Mutating a nanobody against a DUF3253 domain-containing protein

The target is a DUF3253 domain-containing protein from Chelatococcus reniformis. The site is a mostly helical surface, rich in alanine, with a loop alongside it.

Target sequence: MTRLTGSAHHPCMARDETTSGQASAPDGARSGPPRPATAVAAQLEAAVFALIDRRGPGKTLDPTEVARAVGGMHPEGWGPLMQPLRRILAALAKDGRIVIYRKGKPIDPGDIRGIYRIGRAPPP

Starting nanobody: QVQLVESGGGLVQAGGSLRLSCAASRRAETLVILAWFRQAPGKEREFVAKIAWNTGDTTYGDSVKGRFTISRDNAEYLVYLQMDSLKPEDTAVYYCAASRLYSEGDDESGFSYWGQGTQVTVSS

All structures and binding effects described here are computed predictions, not laboratory measurements. Residues are numbered sequentially along each chain, not by an antibody scheme, and mutations are always in the binder.

At the start, the binder's CDR1 loop sets Thr30 against target Ala42 and Ala46, and Val32 against target Gln43 and Val70, while its Leu31 backbone hydrogen bonds to Gln43. In CDR2, Asn54 also hydrogen bonds to target Gln43 and touches target Arg35. In CDR3, Leu101 sits among target Ala47, Ala50, Leu51 and Ala69. Binder Tyr102 lies against target Ala69 and Gly72, sharing a backbone hydrogen bond with Ala69, and binder Glu104 meets target Met73.

Each variant is made from and compared with the working design, the best so far.

1. Q: Should T30A/R100K/L101Y/Y102T be considered a gain-of-binding variant? A: No, it is predicted to lose much of its binding. No reliable pose emerges, so the new contacts are unknown. Tyrosine may crowd the nonpolar patch around binder Leu101, but the packing side chains at 30 and 102 also shrink, and the effects cannot be separated.

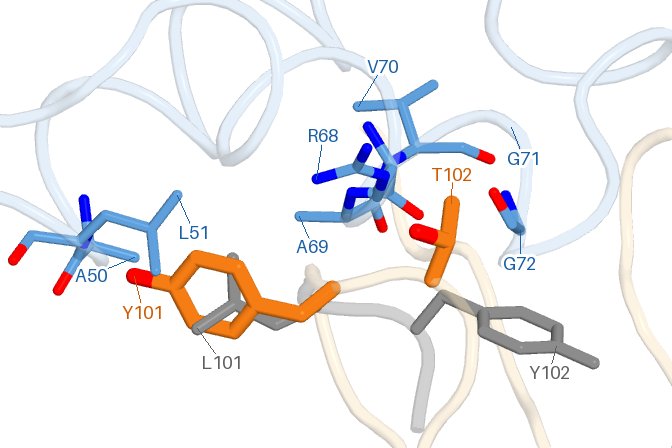
L101Y and Y102T laid onto the earlier pose near target Ala50, Leu51, Ala69 and Gly72, with old side chains gray, new ones orange and target residues blue. In every panel, a dashed line is a polar contact in that particular model; the description keeps to bonds found in a majority of the models.

2. Q: Would N54Q/T55K/D57Y/L101Q be a step backward for this binder? A: Yes, modelled binding worsens greatly. The binder cannot be placed with confidence. Its Thr55 and Asp57 have no lasting contacts to lose, so likelier causes are lengthening the hydrogen-bonding Asn54 or putting a polar amide in place of Leu101.

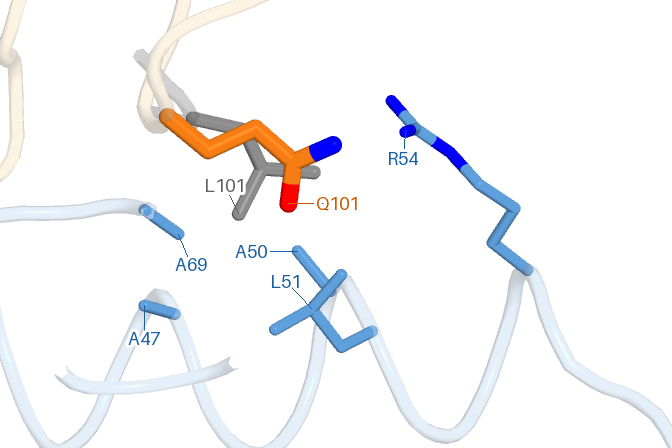
L101Q laid onto the earlier pose near target Ala47, Ala50, Leu51 and Ala69.

3. Q: Is binding to the target preserved in the T30R variant? A: No, it is predicted to be sharply reduced. Arginine keeps the contact with target Ala46 but loses Ala42. Binder Arg100 gains packing against target Ala46 and Ala50, and binder Leu101 against target Arg54, so added contacts need not mean a better design.

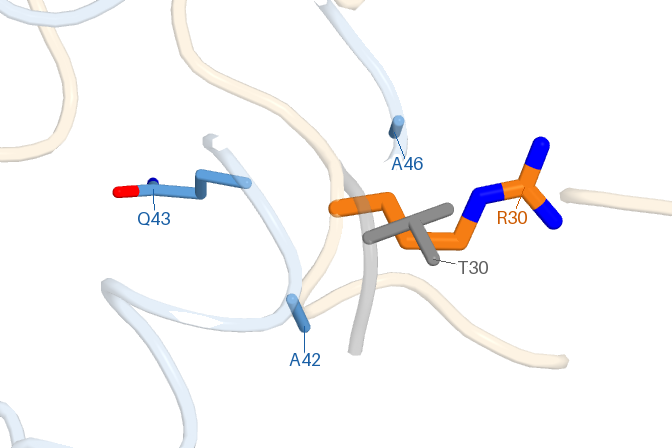
T30R with target Ala42, Gln43 and Ala46.

4. Q: Should N54E/R100N be considered a gain-of-binding variant? A: No, it loses predicted binding. The pose shifts, and binder Asn100 settles against target Ala46, which the arginine only grazes. Binder Glu54, however, gives up target Arg35 and the hydrogen bond to Gln43, a loss that may outweigh the new contact.

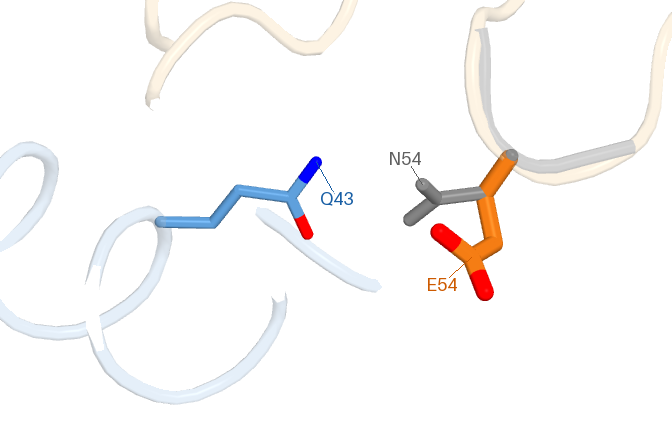
N54E near target Gln43, with the old binder laid onto the new pose.

5. Q: Would L34V/N54L/D57E/G110A be a step backward? A: Yes, computed binding worsens. In a shifted pose, binder Leu54 trades the asparagine's polar partners for target Leu81, and binder Tyr102 gains target Met73. The other mutated positions make no steady target contact before or after, so the contacts do not show which mutation is responsible.

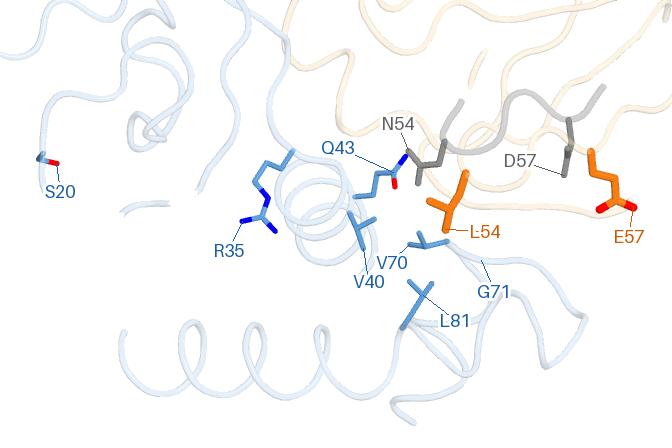
N54L and D57E with target Arg35, Gln43, Val70 and Leu81.

6. Q: Is binding preserved in the W53Y/N54L/L101V/Y102S variant? A: No, it is predicted to fall steeply. The pose is too uncertain to read. Valine and serine are smaller than binder Leu101 and Tyr102 and may leave the surface around target Ala69 poorly covered, though the CDR2 mutations could also contribute.

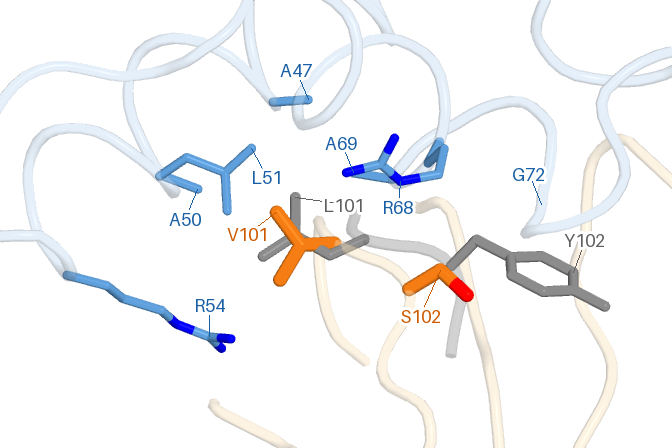
L101V and Y102S with target Ala47, Ala50, Leu51, Ala69 and Gly72.

7. Q: Should A52L/N54L be considered a gain-of-binding variant? A: Yes, it gains predicted binding and becomes the working design. The pose shifts, and binder Leu52 brushes target Val70, Gly71 and Gly72, where alanine has no steady contact. As in variant 5, binder Leu54 leaves target Arg35 and Gln43 for Leu81, and binder Tyr102 gains target Met73. Two leucines plausibly suit this nonpolar surface, but since N54L also appears in losing variants, its value may depend on the accompanying mutations.

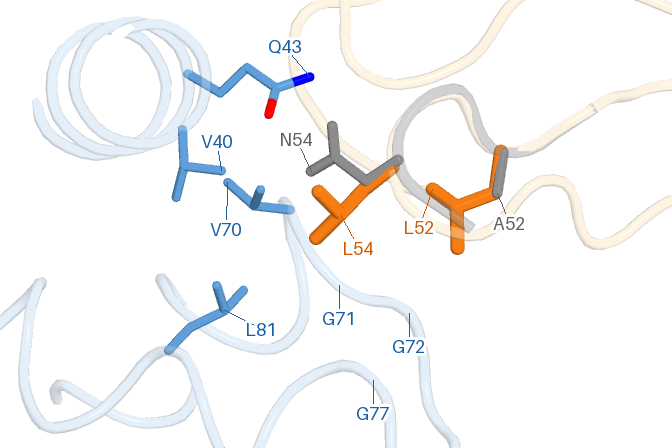
N54L and A52L near target Val70, Gly71, Gly72 and Leu81, with the old binder laid onto the new pose.

8. Q: Would W53R be a step backward for this binder? A: No, it is a predicted step forward, and the working design takes it up. Tryptophan and arginine both only skim target Gln43, so the contacts do not explain the gain. A charged side chain may simply be more suitable at the edge of the interface.

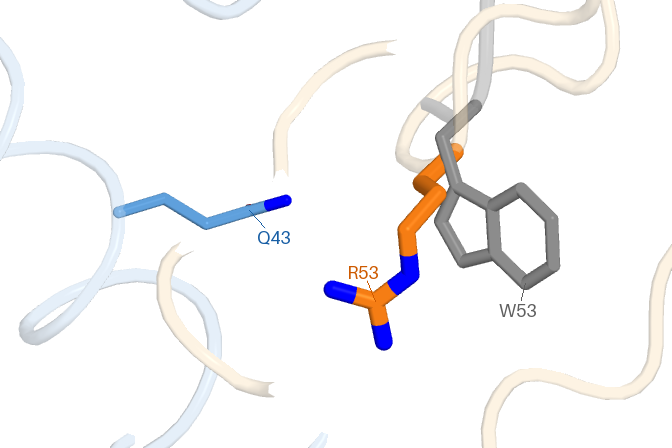
W53R with target Gln43.

9. Q: Is binding preserved in the T30V/L31G variant? A: No, modelled binding is greatly reduced. The pose moves, yet binder Val30 still meets target Ala42 and Ala46, and binder Gly31 keeps the backbone hydrogen bond to target Gln43. The cause may lie within CDR1, which loses a hydroxyl at 30 and gains flexibility at 31.

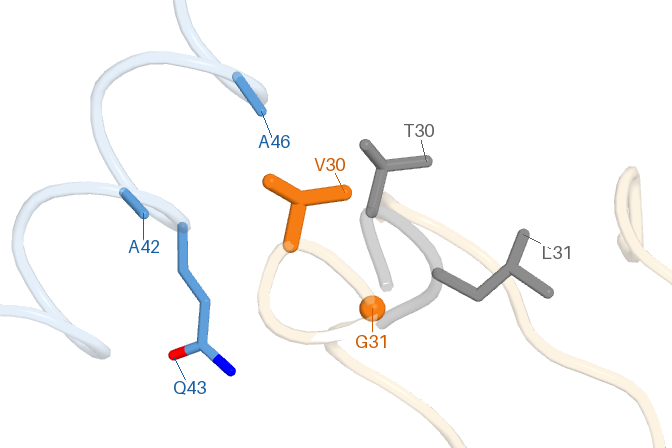
T30V and L31G with target Ala42, Gln43 and Ala46.

10. Q: Should L31K be considered a gain-of-binding variant? A: No, the predicted loss is large. The backbone hydrogen bond to target Gln43 fades to a glancing contact, although binder Leu101 regains packing on target Ala69 that the working design has lost. Binder Leu31 may help hold CDR1 in shape, which would also fit variant 9.

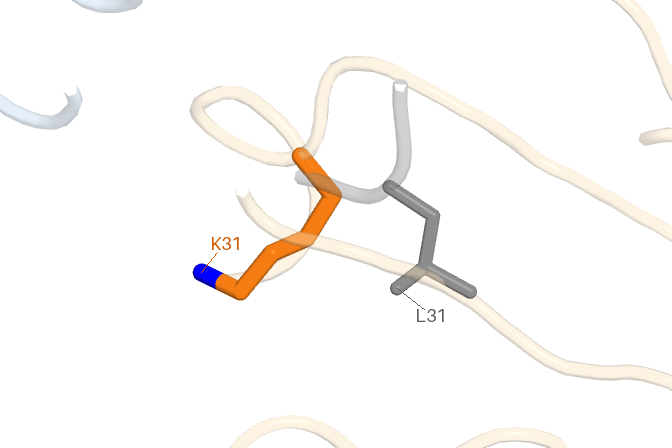
L31K, with no target residue near enough to be drawn.

11. Q: Would E29G/L31V/D57Y/L101R be a step backward? A: Yes, expected binding worsens severely. No dependable pose is found. Binder Glu29 and Asp57 have only faint contacts to lose, so suspicion falls on altering Leu31 and on bringing a charge to the nonpolar patch around Leu101.

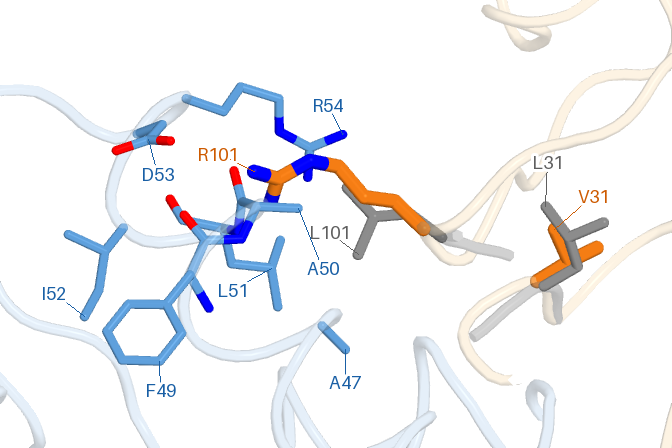
L101R and L31V laid onto the earlier pose, with target Ala47, Ala50, Leu51 and Arg54.

12. Q: Is binding preserved in the L34V/R100L/D107S/S112D variant? A: It is predicted to be preserved and improved, and all four mutations enter the working design. Binder Leu100 rests on target Ala46 and Ala50, where arginine makes only light contacts nearby, and binder Leu101 recovers target Ala69. Binder Asp112 just reaches target Arg54, an opposite charge, while positions 34 and 107 remain without steady contact. Leucine against alanine methyl groups is a plausible source of the gain, but it is not tested alone.

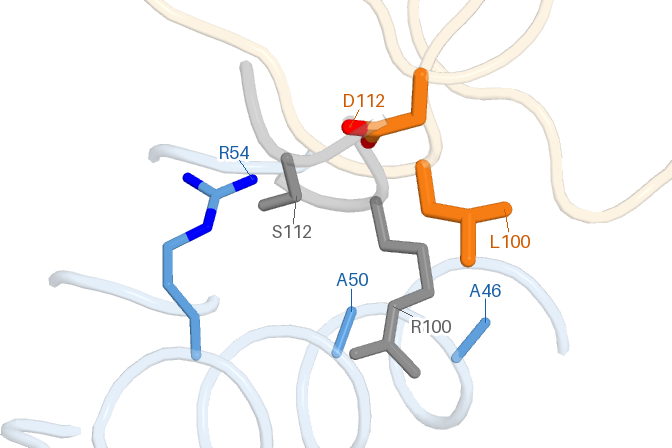
R100L and S112D with target Ala46, Ala50 and Arg54.

13. Q: Should L101F be considered a gain-of-binding variant? A: No, computed binding drops a long way. Phenylalanine keeps target Ala50, Leu51 and Ala69 but exchanges Ala47 for Arg54 as the pose shifts. Both side chains are hydrophobic, so this patch seems to select for shape as well.

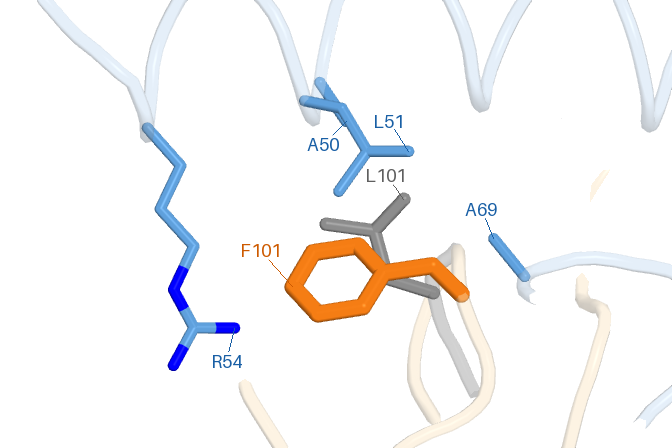
L101F near target Ala50, Leu51, Arg54 and Ala69, with the old binder laid onto the new pose.

14. Q: Would E29R/L31D/V32L/L54Y be a step backward? A: Yes, a large one in predicted binding. The new contacts cannot be established. A charge replaces binder Leu31, and larger side chains may not fit where binder Val32 meets target Gln43 and Val70, or where binder Leu54 now meets target Val70 and Leu81.

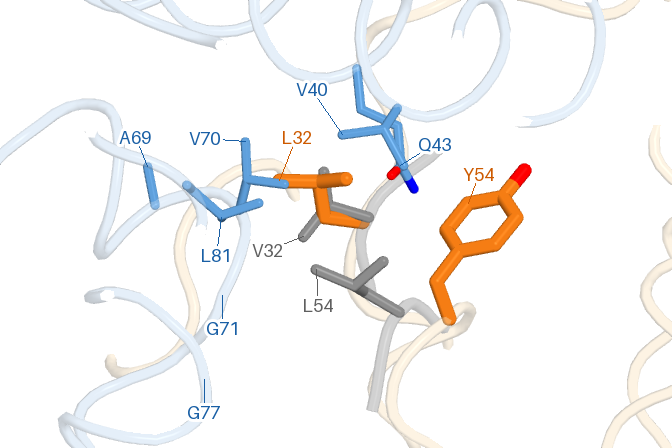
L54Y and V32L laid onto the earlier pose near target Gln43, Val70 and Leu81.

15. Q: Is binding preserved when T30R is made in the current working design? A: Yes, predicted binding is essentially preserved, but the mutation is not carried forward. Arginine again holds target Ala46 and loses Ala42, this time in a shifted pose. The contrast with variant 3 suggests that its cost depends on the rest of the binder.

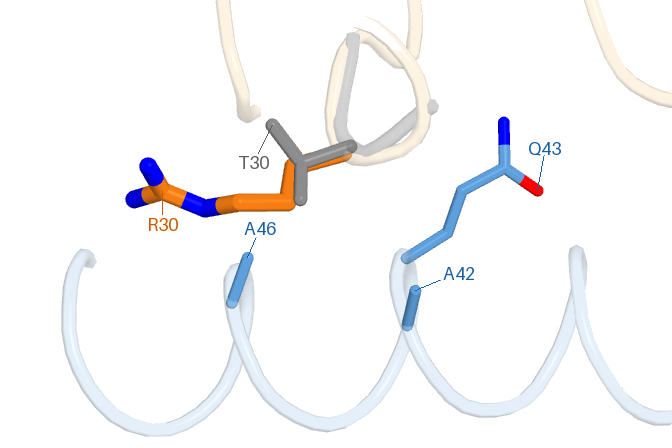
T30R near target Ala42, Gln43 and Ala46, with the old binder laid onto the new pose.

16. Q: Should R27V/L31S/L101W/Y102W be considered a gain-of-binding variant? A: No, it is predicted to bind far less well. Its placement on the target is unresolved. Binder Arg27 only grazes target Ala46, so the likelier causes are losing binder Leu31 or crowding two tryptophans around target Ala69.

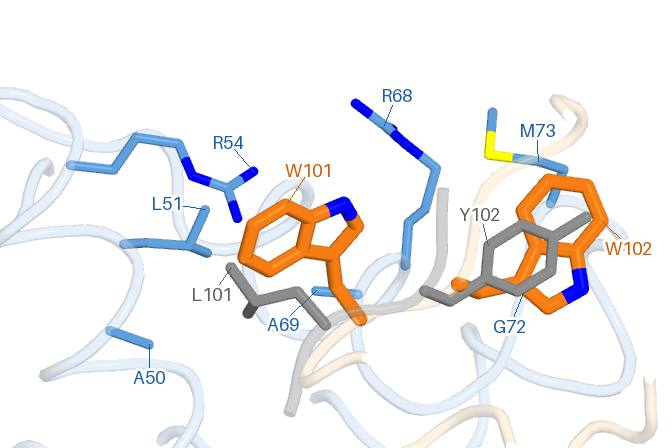
L101W and Y102W laid onto the earlier pose near target Ala50, Leu51, Ala69 and Met73.

The best design overall is variant 12, carrying L34V, A52L, W53R, N54L, R100L, D107S and S112D. It is predicted to bind far better than the start, with a confidently modelled interface.

Final sequence: QVQLVESGGGLVQAGGSLRLSCAASRRAETLVIVAWFRQAPGKEREFVAKILRLTGDTTYGDSVKGRFTISRDNAEYLVYLQMDSLKPEDTAVYYCAASLLYSEGDSESGFDYWGQGTQVTVSS

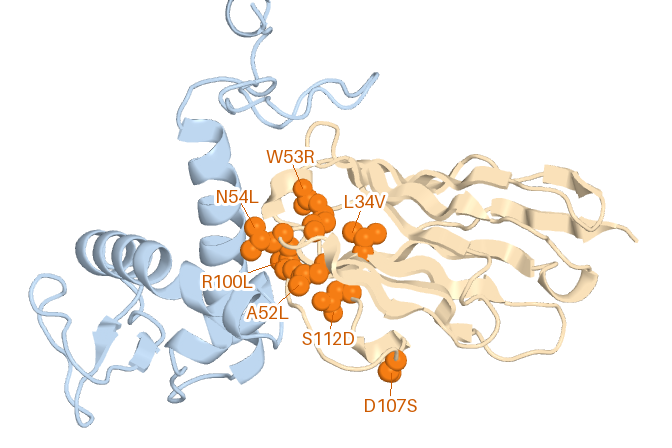
The whole final complex, with the target pale blue, the binder pale orange and side chains that differ from the start as orange spheres.

The predictions favor medium-sized aliphatic side chains on this target's nonpolar surface: binder Leu101 on target Ala47, Ala50, Leu51 and Ala69, binder Leu100 on target Ala46 and Ala50, and binder Leu54, introduced with Leu52, on target Val70 and Leu81. At the periphery, they prefer arginine to tryptophan at binder position 53.

They also favor keeping binder Leu31, with its backbone hydrogen bond to target Gln43, between the compact Thr30 and Val32. Binder Tyr102 pairs backbones with target Ala69 and, with binder Glu104, covers target Met73, although neither is tested separately.

Above all, the predictions argue against replacing binder Leu31 or Leu101. Every variant that does so fares far worse, whether the replacement is smaller, aromatic, polar or charged, though only L31K and L101F show this in isolation.